Side-chain choices in a minibinder against low molecular weight phosphotyrosine protein phosphatase

This site on low molecular weight phosphotyrosine protein phosphatase poses a mixed chemical problem. Its loops present a tryptophan and two adjacent tyrosines among acidic and basic side chains, so a binder has to cover aromatic rings while accommodating charges that are costly to take out of water.

The target sequence is MAEQVTKSVLFVCLGNICRSPIAEAVFRKLVTDQNVSDNWVIDSSAVSDWNVGRSPDPRAVSCLRHHGINTAHKARQITKEDFATFDYILCMDESNLRDLNRKGNQVKNCRAKIELLGSYDPQKQLIIEDPYYGNDSDFEAVYQQCVRCCRAFLEKVR

The starting design, a 72-residue minibinder that meets the site with two helices, is SNMSEKELQAEIDARVEVLNQMLHGILAPIYQEYLEQNPSPKARREFVKFLRKIHAGALKEYRKYLRKKLGQ

The two are predicted to dock like this:
Amino acid sequence: MAEQVTKSVLFVCLGNICRSPIAEAVFRKLVTDQNVSDNWVIDSSAVSDWNVGRSPDPRAVSCLRHHGINTAHKARQITKEDFATFDYILCMDESNLRDLNRKGNQVKNCRAKIELLGSYDPQKQLIIEDPYYGNDSDFEAVYQQCVRCCRAFLEKVR
Amino acid sequence: SNMSEKELQAEIDARVEVLNQMLHGILAPIYQEYLEQNPSPKARREFVKFLRKIHAGALKEYRKYLRKKLGQ
């Protein structure tokens, strides 16, 4: 019998402490709740090297915990290997997308589909804005966008 | 110092977090004042990235200083 193909997704934002850790945690919970976690490799990373080794922002952690979700992620910067090994690289805003397309074009065998996560949003909110200098409602908005987008993404690529 | 690597990392993380909160308290109002100028979405995102770069750079230098000072 043919093996079911494992899929892979890498969520990316500028710093890998706010938006992409939320997206990663939301998607991991989604696939776990649907009993398909064995079919997925899930991670997140940053465009920048600014926060390498740091835990997610306490406000992101608090937002996720309010929704019954935990994370143990440590920030890392995206690597050339990531473009060659992940099926999907899903990012948060146009600055991320521009930087990732530039980096991916420098990789000979880029296999990843580099897209805005917000392109999956049924509510058409294309950009997931950086909440870093915002308040708790900005983090909740990121969370809600990630839930909608991750659900639609999983349904489409299933 | 006689600190374990785990204890050293925890002490550095705690002190870096204090600076992080102070810088956030300074930079968030600057961002909010910028928003009052009704910048384009693209300009807004570029300004956030600029502020985040300053913020991250300061934390990185402080962490480096603390590791040197507290580690040996």
């Amino acid at each position: 019998m043919a093996e079911q193909v494992t899929k892979s997704v890498l969520f990316v934002c500028l710093g890998n402490i706010c938006r992409s850790p939320i997206a990663e945690a939301v998607f991991r919970k989604l696939v776990t709740d649907q009993n398909v976690s064995d079919n997925w490799v899930i991670d997140s990373s940053a465009v920048s090297d600014w926060n390498v080794g740091r835990s997610p922002d306490p406000r992101a952690v608090s937002c996720l915990r309010h929704h019954g979700i935990n994370t143990a992620h440590k920030a890392r910067q995206i690597t050339k290997e990531d473009f060659a090994t992940f099926d999907y690289i899903l990012c948060m805003d146009e600055s991320n997308l521009r930087d990732l397309n530039r980096k991916g074009n420098q990789v000979k065998n880029c296999r990843a589909k580099i897209e805005l996560l917000g392109s999956y949003d049924p509510q058409k909110q294309l950009i997931i804005e950086d909440p870093y200098y915002g308040n708790d409602s900005d983090f909740e908005a990121v969370y809600q966008q990630c839930v909608r987008c991750c659900r639609a993404f999983l349904e489409k690529v299933r | 110092s006689n600190m374990s690597e785990k204890e050293l990392q925890a002490e550095i993380d705690a002190r870096v977090e204090v600076l992080n909160q102070m810088l956030h308290g300074i930079l968030a109002p600057i961002y909010q004042e910028y928003l009052e100028q009704n910048p384009s979405p693209k300009a807004r995102r570029e300004f956030v990235k600029f502020l985040r770069k300053i913020h991250a750079g300061a934390l990185k230098e402080y962490r480096k200083y603390l590791r040197k000072k507290l580690g040996q």

All structures and effects on binding described here are computed predictions, not laboratory measurements. Each round mutates the incumbent, the best design so far, and is judged against it.

1. R to F at position 52, in helix 2, is predicted to destabilize the complex. The arginine lies against target L14, W50, Y132 and Y133 and forms a salt bridge with target D130. Phenylalanine keeps much of that packing and reaches target G15 and I17, but gives up D130 and Y133. The new nonpolar contacts apparently cannot repay the loss.

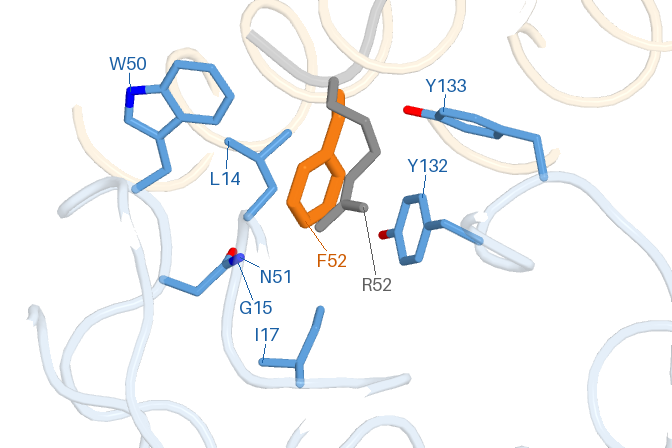
R to F at binder position 52, with the old side chain gray, the new one orange, and target residues including L14, W50 and Y132 blue. In every panel, a dashed line is a polar contact in that particular model; the text follows the consensus of the predictions, so the two can differ.

2. With R to S at position 52, the prediction is again a destabilized complex. Serine only grazes target W50, D130 and Y133, and binder K49 now sits near the like charge of target R98. So short a side chain probably supplies neither the packing nor the charge pairing, and arginine stays.

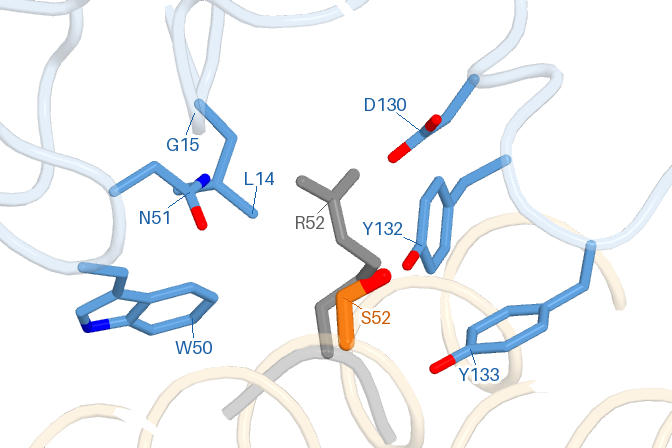
R to S at binder position 52, among target W50, D130, Y132 and Y133.

3. Mutating V to K at position 48, a turn earlier in helix 2, is predicted to destabilize the complex. Valine rests against target D130. Lysine keeps that contact, hydrogen bonds to the D130 backbone and reaches target Y133, while binder R45 gains target D93 and binder R52 loses target L14. The added contacts bring no net benefit, perhaps because a long, charged side chain fits poorly among the binder's arginines.

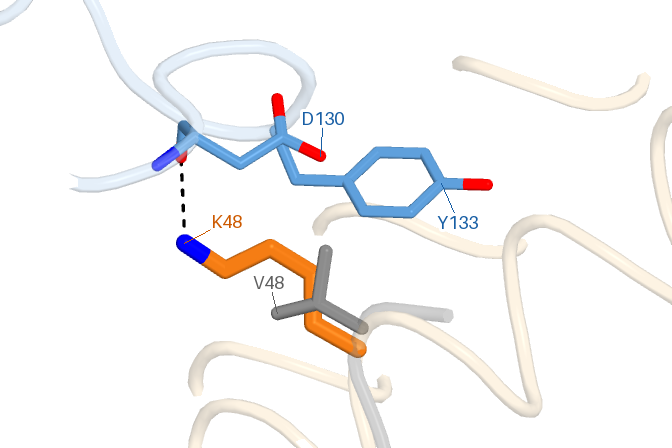
V to K at binder position 48, beside target D130 and Y133.

4. R to M at position 63, late in helix 2, leaves predicted stability essentially unchanged. The arginine sits close to target R54, whereas methionine makes no persistent contact. Any repulsion between the two arginines seems to cost little, and the incumbent stands.

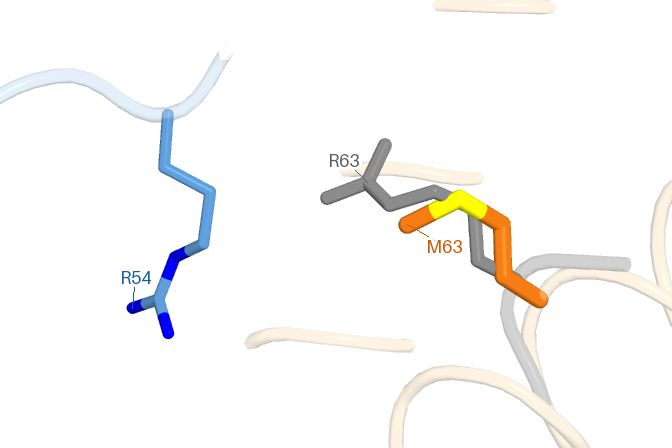
R to M at binder position 63, with target R54.

5. L to K at position 35, in helix 1, is predicted to stabilize the complex and is carried forward. Neither side chain has a lasting contact with the target, and binder R52 slips away from target L14, so the contacts do not explain the gain. Lysine may simply suit a position facing solvent.

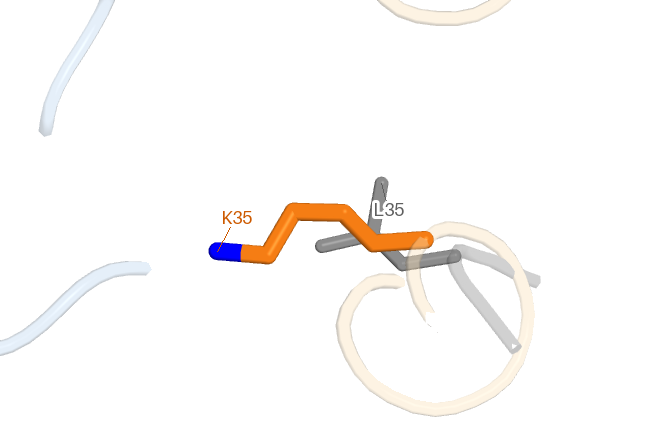
L to K at binder position 35, with no target residue near enough to draw.

6. Two helix 2 mutations, R to I at position 44 and R to Q at position 52, are together predicted to destabilize the complex severely. Isoleucine loses the salt bridge to target E129. Glutamine still lies against target W50, Y132 and Y133, but offers target D130 a neutral hydrogen bond in place of a salt bridge. Losing both charge pairs is the likely cause, though their shares cannot be separated.

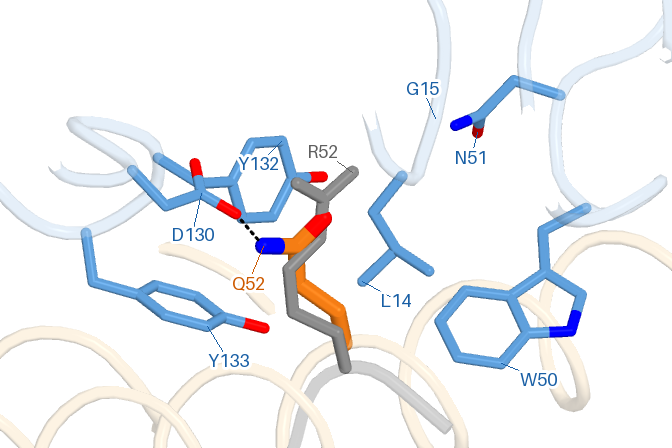
R to Q at binder position 52, among target W50, D130, Y132 and Y133.

7. Shortening L to V at position 27, in helix 1, has no appreciable effect on predicted stability. Both side chains touch target Y133, and binder R52 regains target L14 in the variant. The smaller aliphatic group appears sufficient, but offers no advantage, so leucine remains.

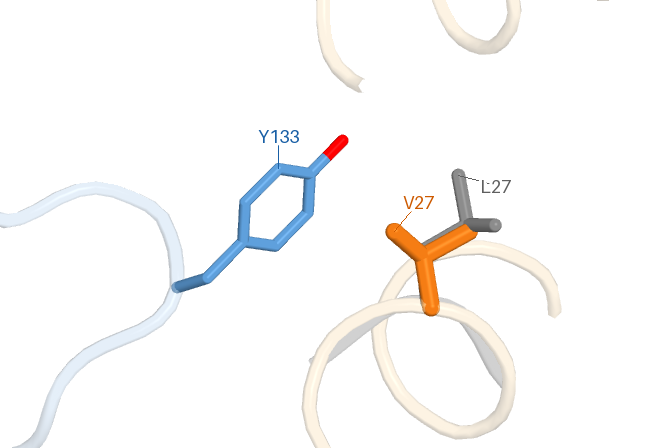
L to V at binder position 27, next to target Y133.

8. K to N at position 53, in helix 2, is predicted neither to stabilize nor to destabilize the complex. Asparagine leans on target W50 as lysine does. A salt bridge between binder E46 and target R98 disappears without evident cost, and the incumbent is retained.

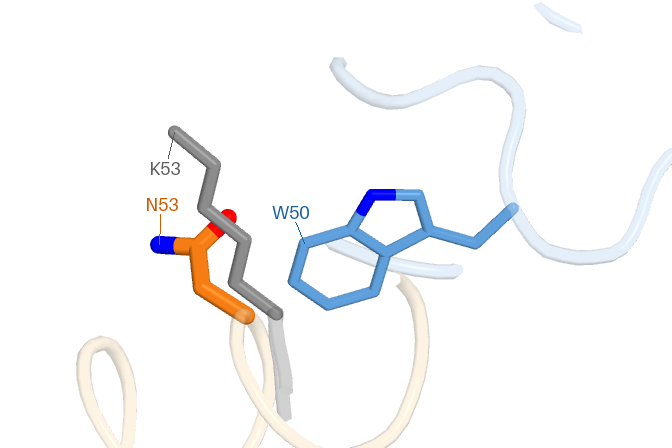
K to N at binder position 53, next to target W50.

9. Predicted stability also holds level with E to W at position 46, in helix 2. The glutamate's salt bridge to target R98 goes, and tryptophan finds no regular partner on the target. That charge pair looks dispensable, but the mutation is not kept.

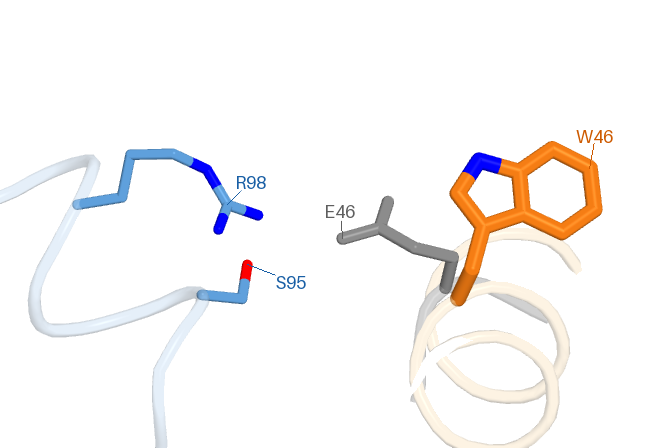
E to W at binder position 46, with target S95 and R98.

10. Combining K to R at position 53 with Y to F at position 65, both in helix 2, makes little predicted difference. Arginine takes over the contact with target W50, and position 65 stays off the interface with either ring. Neither mutation is adopted.

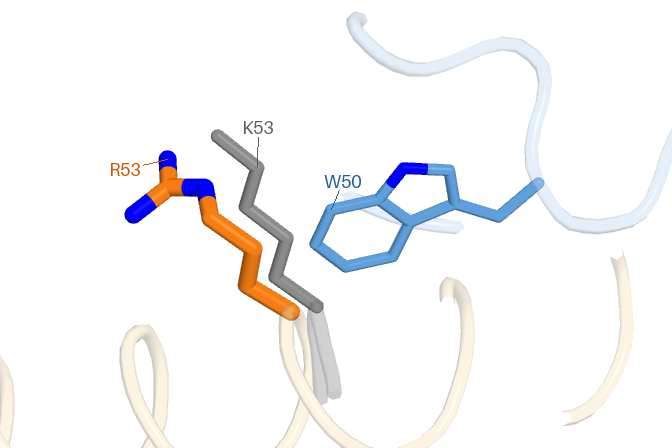
K to R at binder position 53, beside target W50.

11. V to N at position 48 is predicted to stabilize the complex, giving a new incumbent. Asparagine sits against target D130 just as valine does, while binder E46 loses its bridge to target R98. No new bond accounts for the improvement. A compact, neutral amide may suit this acidic loop better than either a hydrophobic valine or a long lysine.

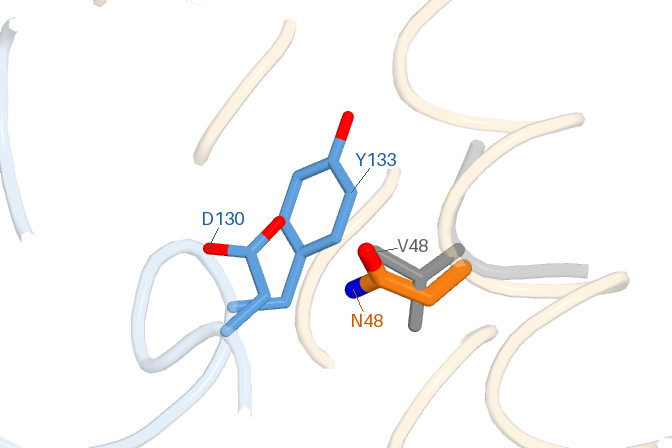
V to N at binder position 48, beside target D130 and Y133.

12. E to Q at position 17, in helix 1, together with N to K at position 48, is predicted to destabilize the complex. Position 17 only brushes target R54 in either form. Lysine again bonds to the backbone of target D130 and extends to target Y133. Round 3 makes lysine the likelier cause, although this pair does not isolate it.

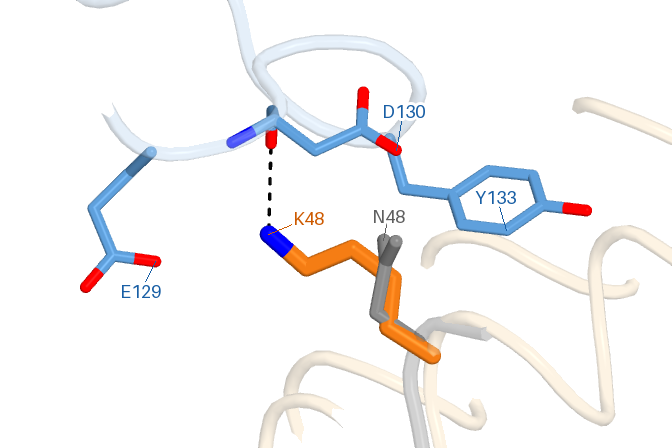
N to K at binder position 48, with target E129, D130 and Y133.

13. For R to K at position 45 with L to Q at position 51, both in helix 2, the prediction is a strongly destabilized complex. The arginine forms salt bridges with target E94 and E129 and lies across target I127, whereas lysine merely skims that surface. Glutamine preserves the leucine's backbone hydrogen bond and packing with target Y133, but puts a polar group by the ring. Either change could contribute, with the lost bridges the more visible difference.

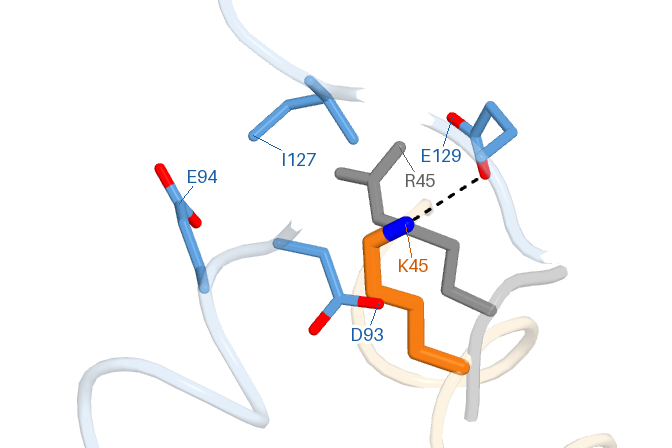
R to K at binder position 45, among target D93, E94, I127 and E129.

14. K to L at position 49 and H to Q at position 55, both in helix 2, are jointly predicted to stabilize the complex, and both enter the incumbent. Leucine keeps the contact with target L14 while giving up a hydrogen bond to target S95 and a salt bridge to target D99. Glutamine retains the histidine's contacts with target Y132 and Y133 and adds a hydrogen bond to Y132. Binder E17 also gains a salt bridge to target R54. A better hydrophobic match and the new polar bonds could each help.

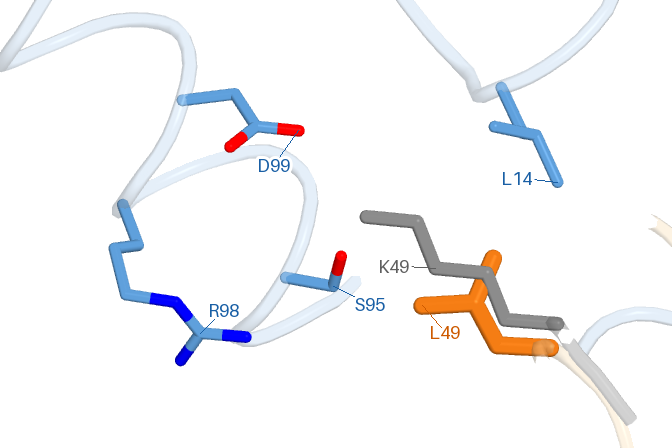
K to L at binder position 49, with target L14, S95, R98 and D99.

15. A to G at position 28, in helix 1, is predicted to leave the complex about as stable as before. Without the methyl group, contact with target Y133 becomes marginal. Neighbouring binder side chains probably cover the ring well enough, and alanine stays in place.

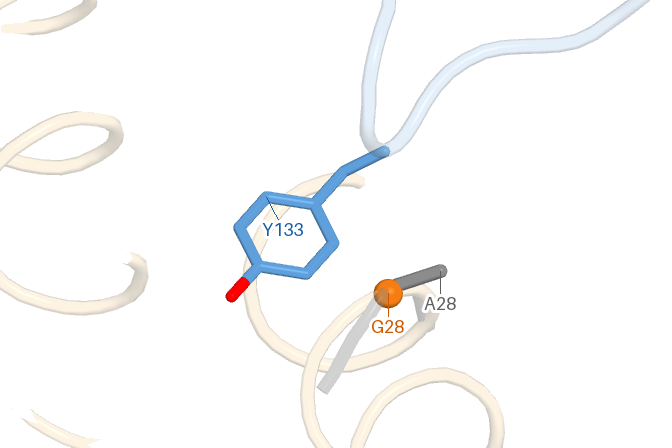
A to G at binder position 28, next to target Y133.

16. Q to F at position 55 plus A to F at position 56, in helix 2, is predicted to destabilize the complex greatly. Binder F55 still touches target Y132 but loses the hydrogen bonds to both tyrosines. Binder F56 keeps the alanine's contact with target W50 and spreads to target N51 and Y132. Lost bonds, crowding by adjacent rings, or both may be responsible.

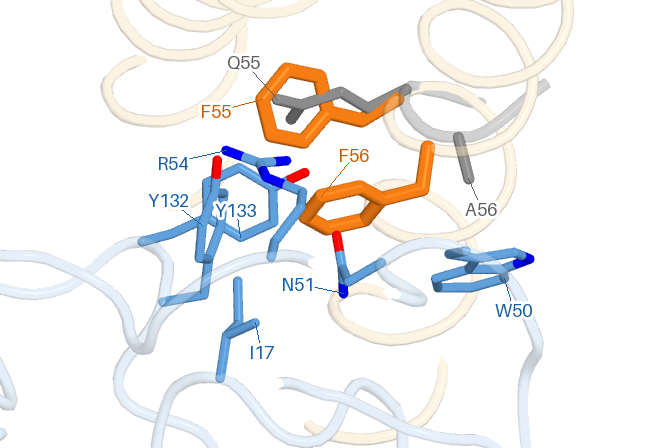
Q to F at binder position 55 and A to F at position 56, among target W50, N51, Y132 and Y133.

The best design overall is the incumbent from round 14, carrying K35, N48, L49 and Q55. Its modelled interface is confident, and its complex is predicted to be far more stable than the starting one.

Its sequence is SNMSEKELQAEIDARVEVLNQMLHGILAPIYQEYKEQNPSPKARREFNLFLRKIQAGALKEYRKYLRKKLGQ

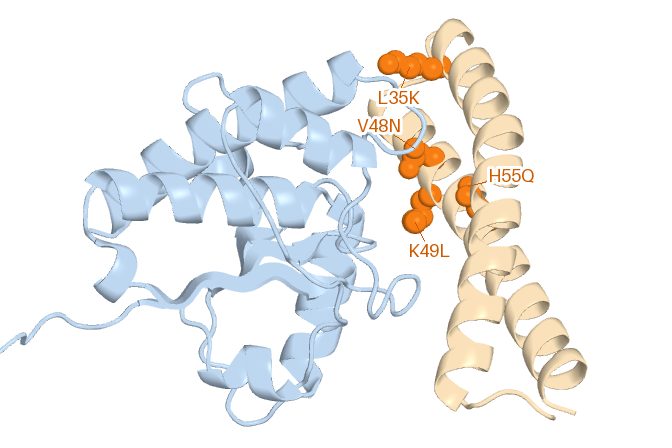
The whole final complex, with the target pale blue, the binder pale orange and side chains that differ from the start as orange spheres.

The predictions favor a binder that surrounds target Y132 and Y133 while pairing arginines with the nearby acids. Binder R52 has the clearest support, since it both lies against the aromatic cluster and bridges to target D130. Binder R44 pairs with target E129, and binder R45 with target E94 and E129, though the evidence for their importance comes from double mutations. From helix 1, binder H24, L27, A28 and Y31 cover target Y133, while binder N20 and Q32 add hydrogen bonds to the tyrosine pair. Of these, only positions 27 and 28 are varied, and each tolerates a smaller residue.

Around that core, the predictions favor a compact amide at binder position 48, leucine at 49 together with glutamine at 55, and lysine away from the interface at 35. Positions 46, 53, 63 and 65 appear tolerant. They disfavor phenylalanine or serine at 52 and lysine at 48, and most strongly the paired changes: removing the charges at 44 and 52, lysine at 45 with glutamine at 51, and bulky rings at 55 and 56.